# Design review: a helical minibinder against a DUF904 protein

The starting design was an 81-residue minibinder whose two helices lay against a helical surface of the DUF904 domain-containing protein from Variovorax guangxiensis. All structures and binding effects here were inferred by computation, not observed.

Starting binder: MDELDELIDELEEILRDMIRVANRKLRVLFADRGMPADFTDDIDDDPDDDEGEVLALVILKFGAAAIQELIDFLREQRRRR

Target: MSTVPAAGRHDMETLATLLAALDELETRIEKMDRMTCLLMAQIEPAKQLPLREDQVALELAHMTLATLRKTRRMLLARIEEMRGNVG

A model of the two together, with the target as the first chain:
């Protein structure tokens, strides 16, 4: 009978690695979200026409945040898959 | 077949796509200034004092660095095996 514990340990180590990656990614998302909020706060109160530079900065901030959130979804999907293998 | 290898490949694709789109947007921004618009992953500590025009680049560098650090972390974990 083939042993499952060794494969189970490898999957547990992979799961722990993914959880650590997720924790770090959550920190990065929080920082990016804060940077985006600060940028919007600087532009809105000024009541001036948005400069092209401000428009590009906002577009890049939203794109980057969306990309990090997509990465989070990928990590969560992999974590769920690994939990099924371990379980 | 390695779950980490697949994740790393997907992250690298995401990073390349993000940089390509950002370079397109930055090229438009820098067209009037004469500065090179190509984004690099070489993060200087002060690329001329983080002025307003640099904010867009700082944002992009932060996002790219976050993804690159995930890639590096996953590769380090794989190597330790």
């Amino acid at each position: 009978m083939s042993t499952v514990p060794a494969a189970g340990r490898h999957d547990m180590e992979t799961l722990a690695t993914l959880l650590a990656a997720l924790d770090e990614l959550e920190t990065r998302i929080e920082k990016m979200d804060r940077m985006t909020c600060l940028l919007m706060a600087q532009i809105e109160p000024a009541k001036q026409l948005p400069l092209r530079e401000d428009q590009v900065a906002l577009e890049l901030a939203h794109m980057t945040l969306a990309t990090l959130r997509k990465t989070r979804r990928m990590l969560l999907a992999r974590i769920e898959e690994m939990r099924g293998n371990v379980g | 077949m390695d779950e980490l290898d697949e994740l790393i490949d997907e992250l690298e694709e995401i990073l390349r796509d993000m940089i390509r789109v950002a370079n397109r947007k930055l090229r438009v921004l820098f067209a009037d200034r004469g500065m090179p618009a190509d984004f690099t992953d070489d993060i200087d500590d002060d690329p001329d004092d983080d002025e307003g025009e640099v904010l867009a680049l700082v944002i992009l560098k932060f996002g790219a660095a976050a993804i690159q650090e995930l890639i590096d972390f996953l590769r380090e974990q794989r190597r330790r095996r």

Binder helix 1 ran along the target from Met82 to Glu53, while helix 2 stretched from target Ala57 past Arg28 to Thr17. Contacts were mostly nonpolar, with salt bridges to target Glu59, Arg78 and Arg28. Each round made substitutions in the binder, starting from the baseline, the best design up to then.

## Round 1: p.Ala56Phe + p.Val58Ile

Binder Ala56 rested on target Ala57, and Val58 had no stable partner. I'd call this pair a heavy loser for predicted binding. No reliable complex emerged. The phenyl ring may have been too bulky, though neither substitution was tested alone.

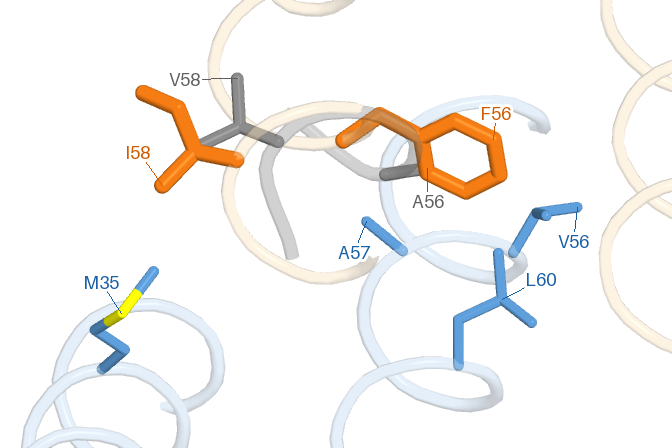
Substitutions p.Ala56Phe + p.Val58Ile near target Val56, Ala57 and Leu60, with old side chains gray, new ones orange and target residues blue. These views use one predicted model apiece and draw its polar contacts as dashes; only those that persist from model to model count as bonds in the text.

## Round 2: p.Glu3Phe + p.Met18Phe + p.Ala56Glu

Binder Glu3 touched target Met82 near the like-charged Glu81, Met18 lay on target Thr67, and Ala56 on target Ala57. The substitutions left the predicted hold looser than the baseline's. Phe3 reached target Leu18, Met74 and Arg78, while Phe18 shifted to target Met63 and Thr64. Glu56 pressed against target Glu53, a possible source of repulsion, but the blame could not be assigned.

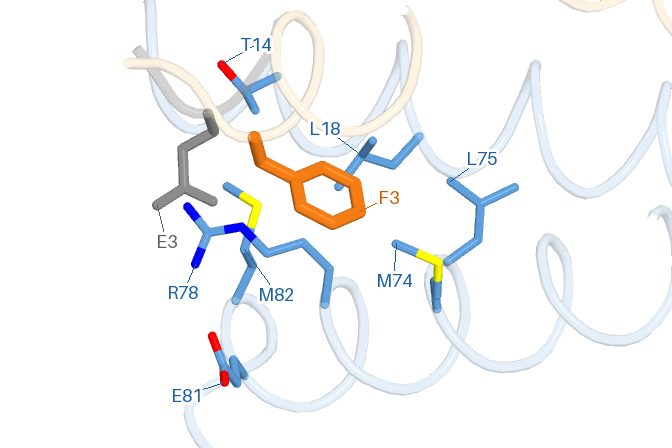
Substitution p.Glu3Phe with target Leu18, Met74, Arg78 and Met82.

## Round 3: p.Leu11Ala

Binder Leu11 sat against target Thr71. Predicted binding versus the baseline was far weaker, and the binder could not be placed with confidence. Cutting leucine back to a methyl group probably left a hollow in the nonpolar interface.

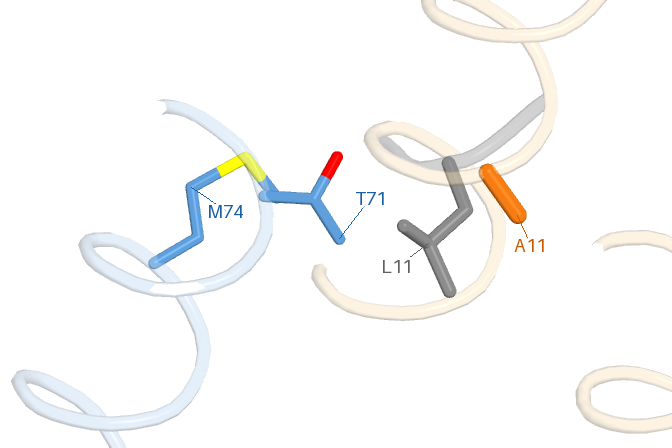
Substitution p.Leu11Ala, overlaid on the earlier design's pose, beside target Thr71 and Met74.

## Round 4: p.Phe73Tyr + p.Arg81Gln

Binder Phe73 covered target Thr17, Ala20 and Ala21, and Arg81 grazed target His10 and Thr14. Owing to this pair, the modelled complex strengthened, and it became the baseline. Tyr73 kept the same ring contacts, Gln81 hydrogen-bonded to target His10, and binder Leu4 met target Thr14. The new bond may have helped, but the substitutions were not separated.

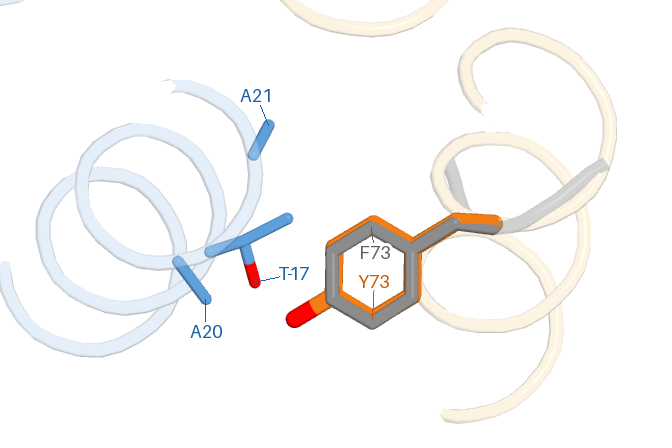
Substitution p.Phe73Tyr over target Thr17, Ala20 and Ala21.

## Round 5: p.Val21Glu + p.Asp32Glu + p.Ala56Gln

Binder Val21 touched target Met63, Asp32 had no lasting contact, and Ala56 rested on target Ala57. Against the target, this variant was predicted to outperform the baseline, and all three substitutions were carried forward. Glu32, a methylene longer than aspartate, formed a salt bridge with target Arg52. Gln56 hydrogen-bonded to the backbone of target Glu53 and lay across Val56, Ala57 and Leu60. Glu21 only brushed target Met63, and Gln81 lost its bond to target His10. Either new polar link could have contributed.

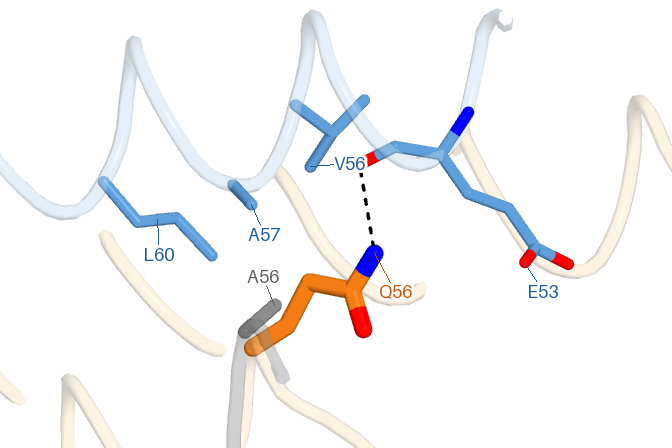
Substitution p.Ala56Gln beside target Glu53, Val56, Ala57 and Leu60.

## Round 6: p.Ile59Leu

Binder Ile59 nestled among target Ala57, Leu60 and Ala61. I'd call this substitution a heavy loser for computed binding. Leu59 kept target Ala57 but traded Leu60 and Ala61 for Met32 and Met35, and the contact between binder Leu60 and target Leu60 vanished. Since the residues are isomers, the site apparently depended on where the side chain branched.

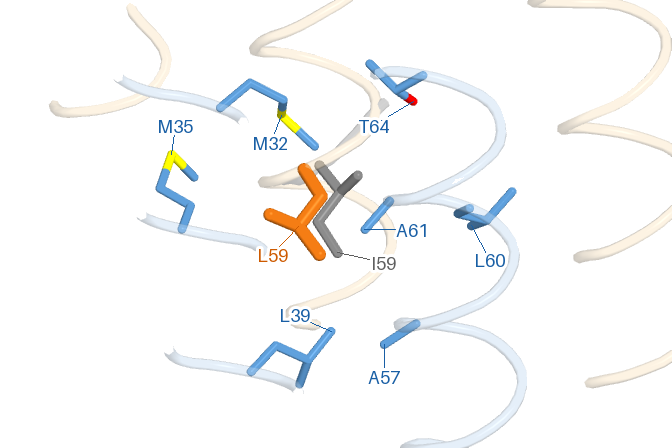
Substitution p.Ile59Leu among target Met32, Met35, Ala57, Leu60 and Ala61.

## Round 7: p.Glu3Ile + p.Glu32Asp + p.Phe62Tyr

Binder Glu3 touched target Met82, Glu32 paired with target Arg52, and Phe62 spanned target Arg28, Lys31, Met32 and Met35. These substitutions loosened the predicted hold relative to the baseline. Ile3 added target Arg78, Tyr62 lost target Arg28, and Asp32 made no steady contact. The broken salt bridge was a plausible, though unisolated, cause.

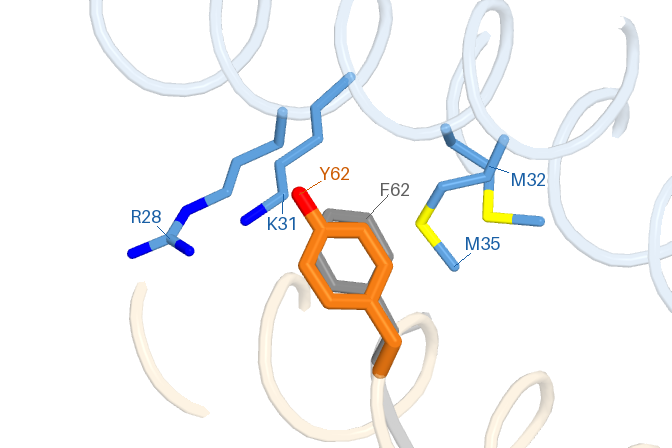
Substitution p.Phe62Tyr against target Arg28, Lys31, Met32 and Met35.

## Round 8: p.Leu70Glu

Binder Leu70 rested on target Ala21. Set against the baseline, expected binding was much weaker, with no trustworthy arrangement of the chains. A carboxylate was probably costly to bury on this nonpolar patch, especially near target Glu24.

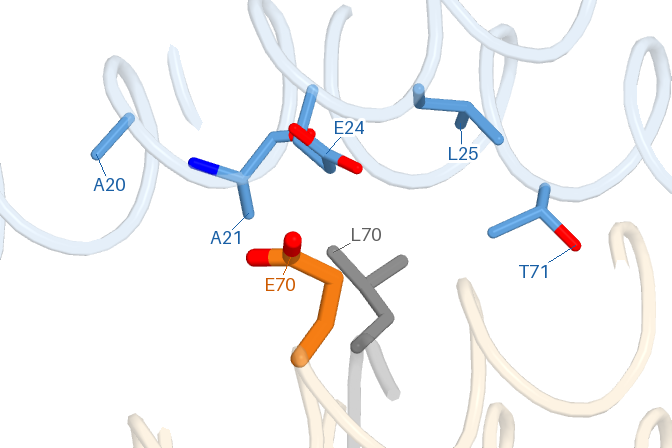
Substitution p.Leu70Glu near target Ala21, Glu24 and Leu25.

## Round 9: p.Met18Lys + p.Leu60Lys

Binder Met18 lay on target Thr67, and binder Leu60 met the target's own Leu60. With these lysines, the predicted complex weakened sharply, and its geometry was left uncertain. Both put charge where nonpolar side chains had packed, so either could have been responsible.

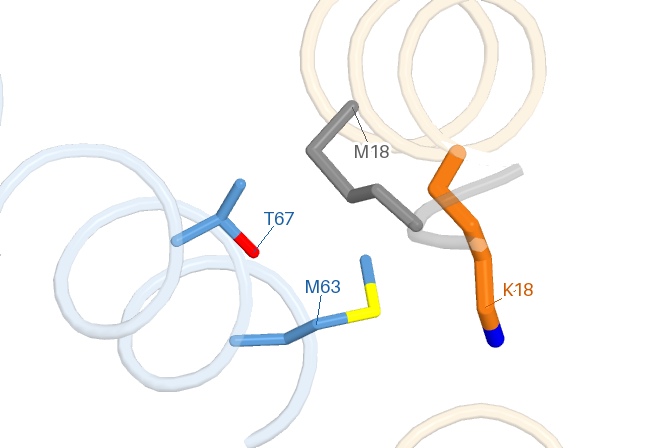
Substitution p.Met18Lys beside target Met63 and Thr67.

## Round 10: p.Gln81His

In the current baseline, binder Gln81 touched target His10 and hydrogen-bonded to Thr14. This variant was computed to perform worse against the target than the baseline. His81 only skimmed target His10 and Glu13, and binder Lys25 and Leu60 lost target Leu60. The stiffer ring perhaps could not reproduce the amide's hydrogen bond.

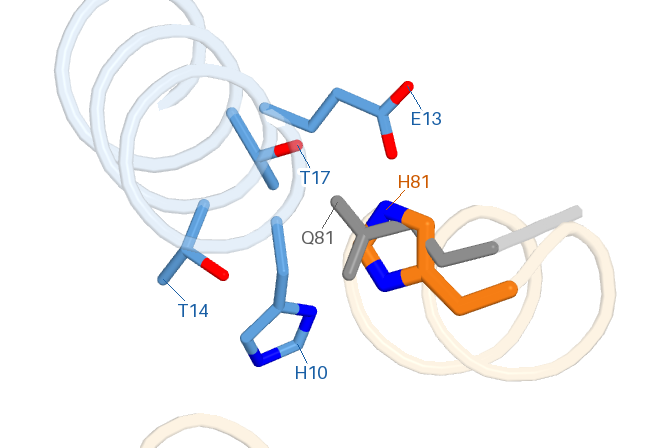
Substitution p.Gln81His near target His10, Glu13 and Thr14.

## Round 11: p.Met1Thr + p.Phe62Gln

Binder Met1 touched target His10, and Phe62 spanned target Arg28, Lys31, Met32 and Met35. I'd call this pair neutral for predicted binding, so the baseline stood. Thr1 scarcely reached target His10, while Gln62 kept target Met35 and hydrogen-bonded to Lys31. That bond may have offset the lost ring packing.

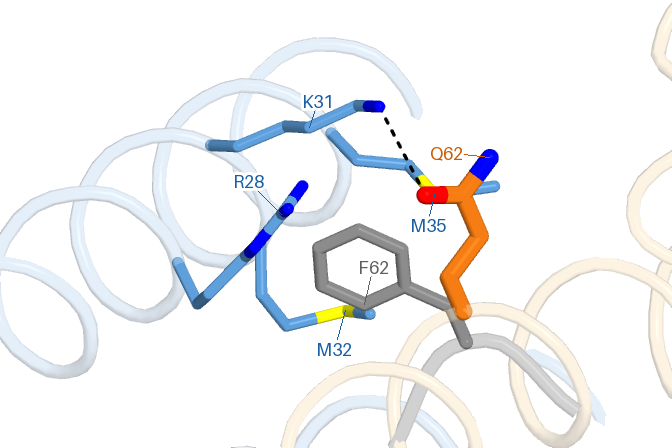
Substitution p.Phe62Gln with target Arg28, Lys31, Met32 and Met35.

## Round 12: p.Leu7Phe + p.Gln56Met + p.Phe62Ile

Binder Leu7 lay on target Met74 and Leu75, Gln56 bonded to the target's Glu53 backbone, and Phe62 covered the patch around target Lys31. The substitutions left the modelled hold far looser than the baseline's. Phe7 added target Arg78, Met56 kept its packing without the hydrogen bond, and Ile62 retained only target Met35. Crowding at position 7 and thinner packing at 62 were both possible causes.

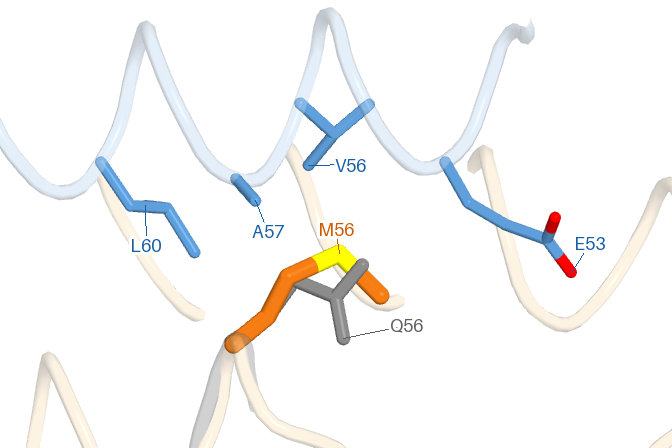
Substitution p.Gln56Met beside target Glu53, Val56, Ala57 and Leu60.

## Round 13: p.Asp5Glu + p.Phe62Ile

Binder Asp5 had no regular partner, while Phe62 lay across target Arg28, Lys31, Met32 and Met35. Predicted binding versus the baseline was weaker. Glu5 likewise found no partner, and Ile62 again reached only target Met35. Isoleucine was the likelier culprit, offering neither the ring's breadth nor glutamine's hydrogen bond.

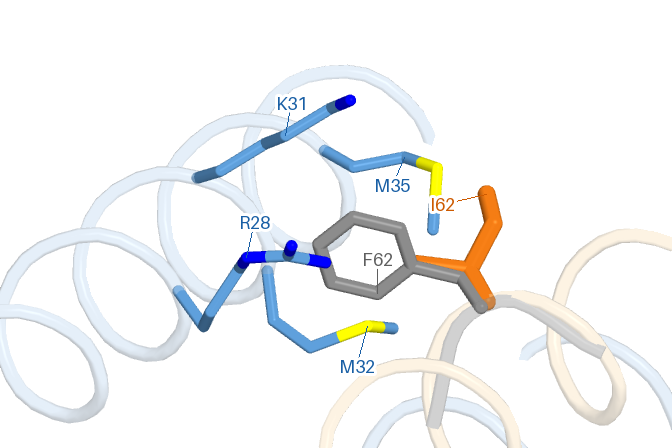
Substitution p.Phe62Ile by target Arg28, Lys31, Met32 and Met35.

## Round 14: p.Leu4Met

Binder Leu4 lightly touched target Thr14 and Leu18. Owing to this substitution, the computed complex weakened. Met4 grazed target Thr14 and Thr17, and binder Gln81 lost its bond to target Thr14. The marginal contacts at position 4 did not themselves explain the decline.

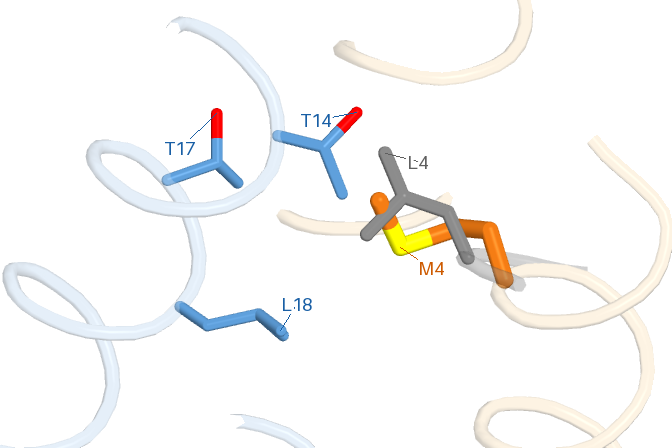
Substitution p.Leu4Met near target Thr14, Thr17 and Leu18.

## Round 15: p.Gln56Ala

Binder Gln56 bonded to the backbone of target Glu53 and covered Val56, Ala57 and Leu60. Against the target, this variant was predicted to perform on par with the baseline, which kept Gln56. Ala56 touched only target Ala57, while binder Ile59 regained target Met32. Glutamine's extra contacts thus seemed dispensable, suggesting that round 5 owed more to Glu21 or Glu32.

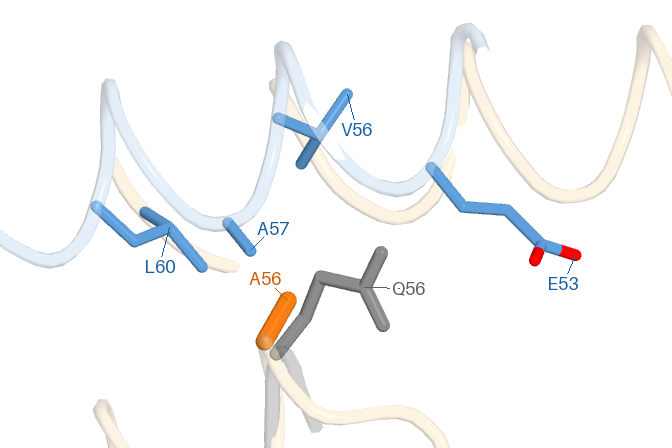
Substitution p.Gln56Ala beside target Glu53, Val56, Ala57 and Leu60.

## Round 16: p.Met18Tyr

Binder Met18 lay on target Thr67. I'd call this substitution a winner for predicted binding, and it became the baseline. Tyr18 spread over target Met63, Thr64 and Thr67 and hydrogen-bonded to Thr64. A ring with a hydroxyl probably suited this partly polar surface. Phenylalanine had reached it without that bond in round 2, although other substitutions clouded the comparison.

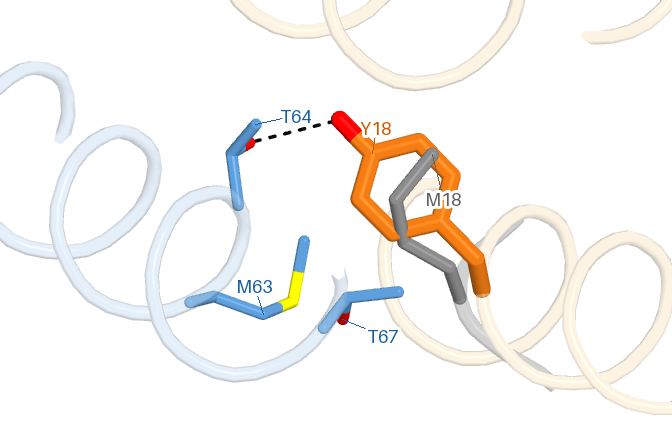
Substitution p.Met18Tyr against target Met63, Thr64 and Thr67.

## The overall best design

The round 16 design carried p.Met18Tyr + p.Val21Glu + p.Asp32Glu + p.Ala56Gln + p.Phe73Tyr + p.Arg81Gln. It was predicted to bind far better than the start, with a confidently modelled interface.

Final binder: MDELDELIDELEEILRDYIREANRKLRVLFAERGMPADFTDDIDDDPDDDEGEVLQLVILKFGAAAIQELIDYLREQRRRQ

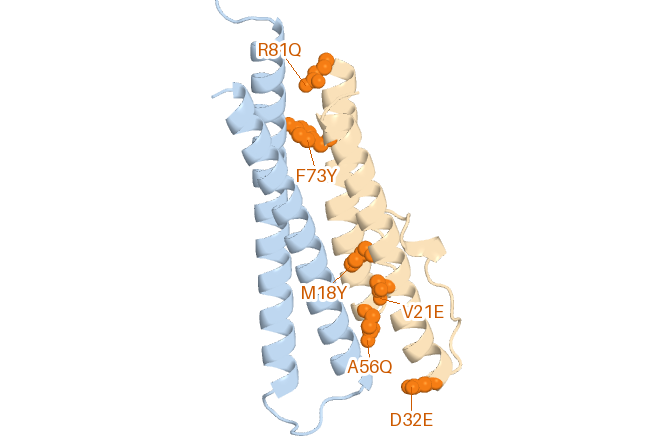
The whole final complex, with the target pale blue, the binder pale orange and side chains that differ from the start as orange spheres.

## What this target wants

The predictions favored a closely fitted nonpolar core: binder Leu11 near target Thr71 and Met74, Ile59 against target Ala57, Leu60 and Ala61, and Leu70 on target Ala21. Shrinking the first, rebranching the second or charging the third each carried a large predicted cost.

They also favored tyrosine at binder position 18, the only improvement isolated to one substitution. Glu32, facing target Arg52, and Tyr73, over target Thr17, Ala20 and Ala21, were supported only in combinations. Position 81 did better with glutamine than histidine, and position 4 with leucine than methionine. Position 56 accepted alanine or glutamine, and position 62 appeared to accept phenylalanine or glutamine.

On the evidence of combined substitutions, the predictions argued against isoleucine at binder position 62, phenylalanine at 56, and lysines together at 18 and 60.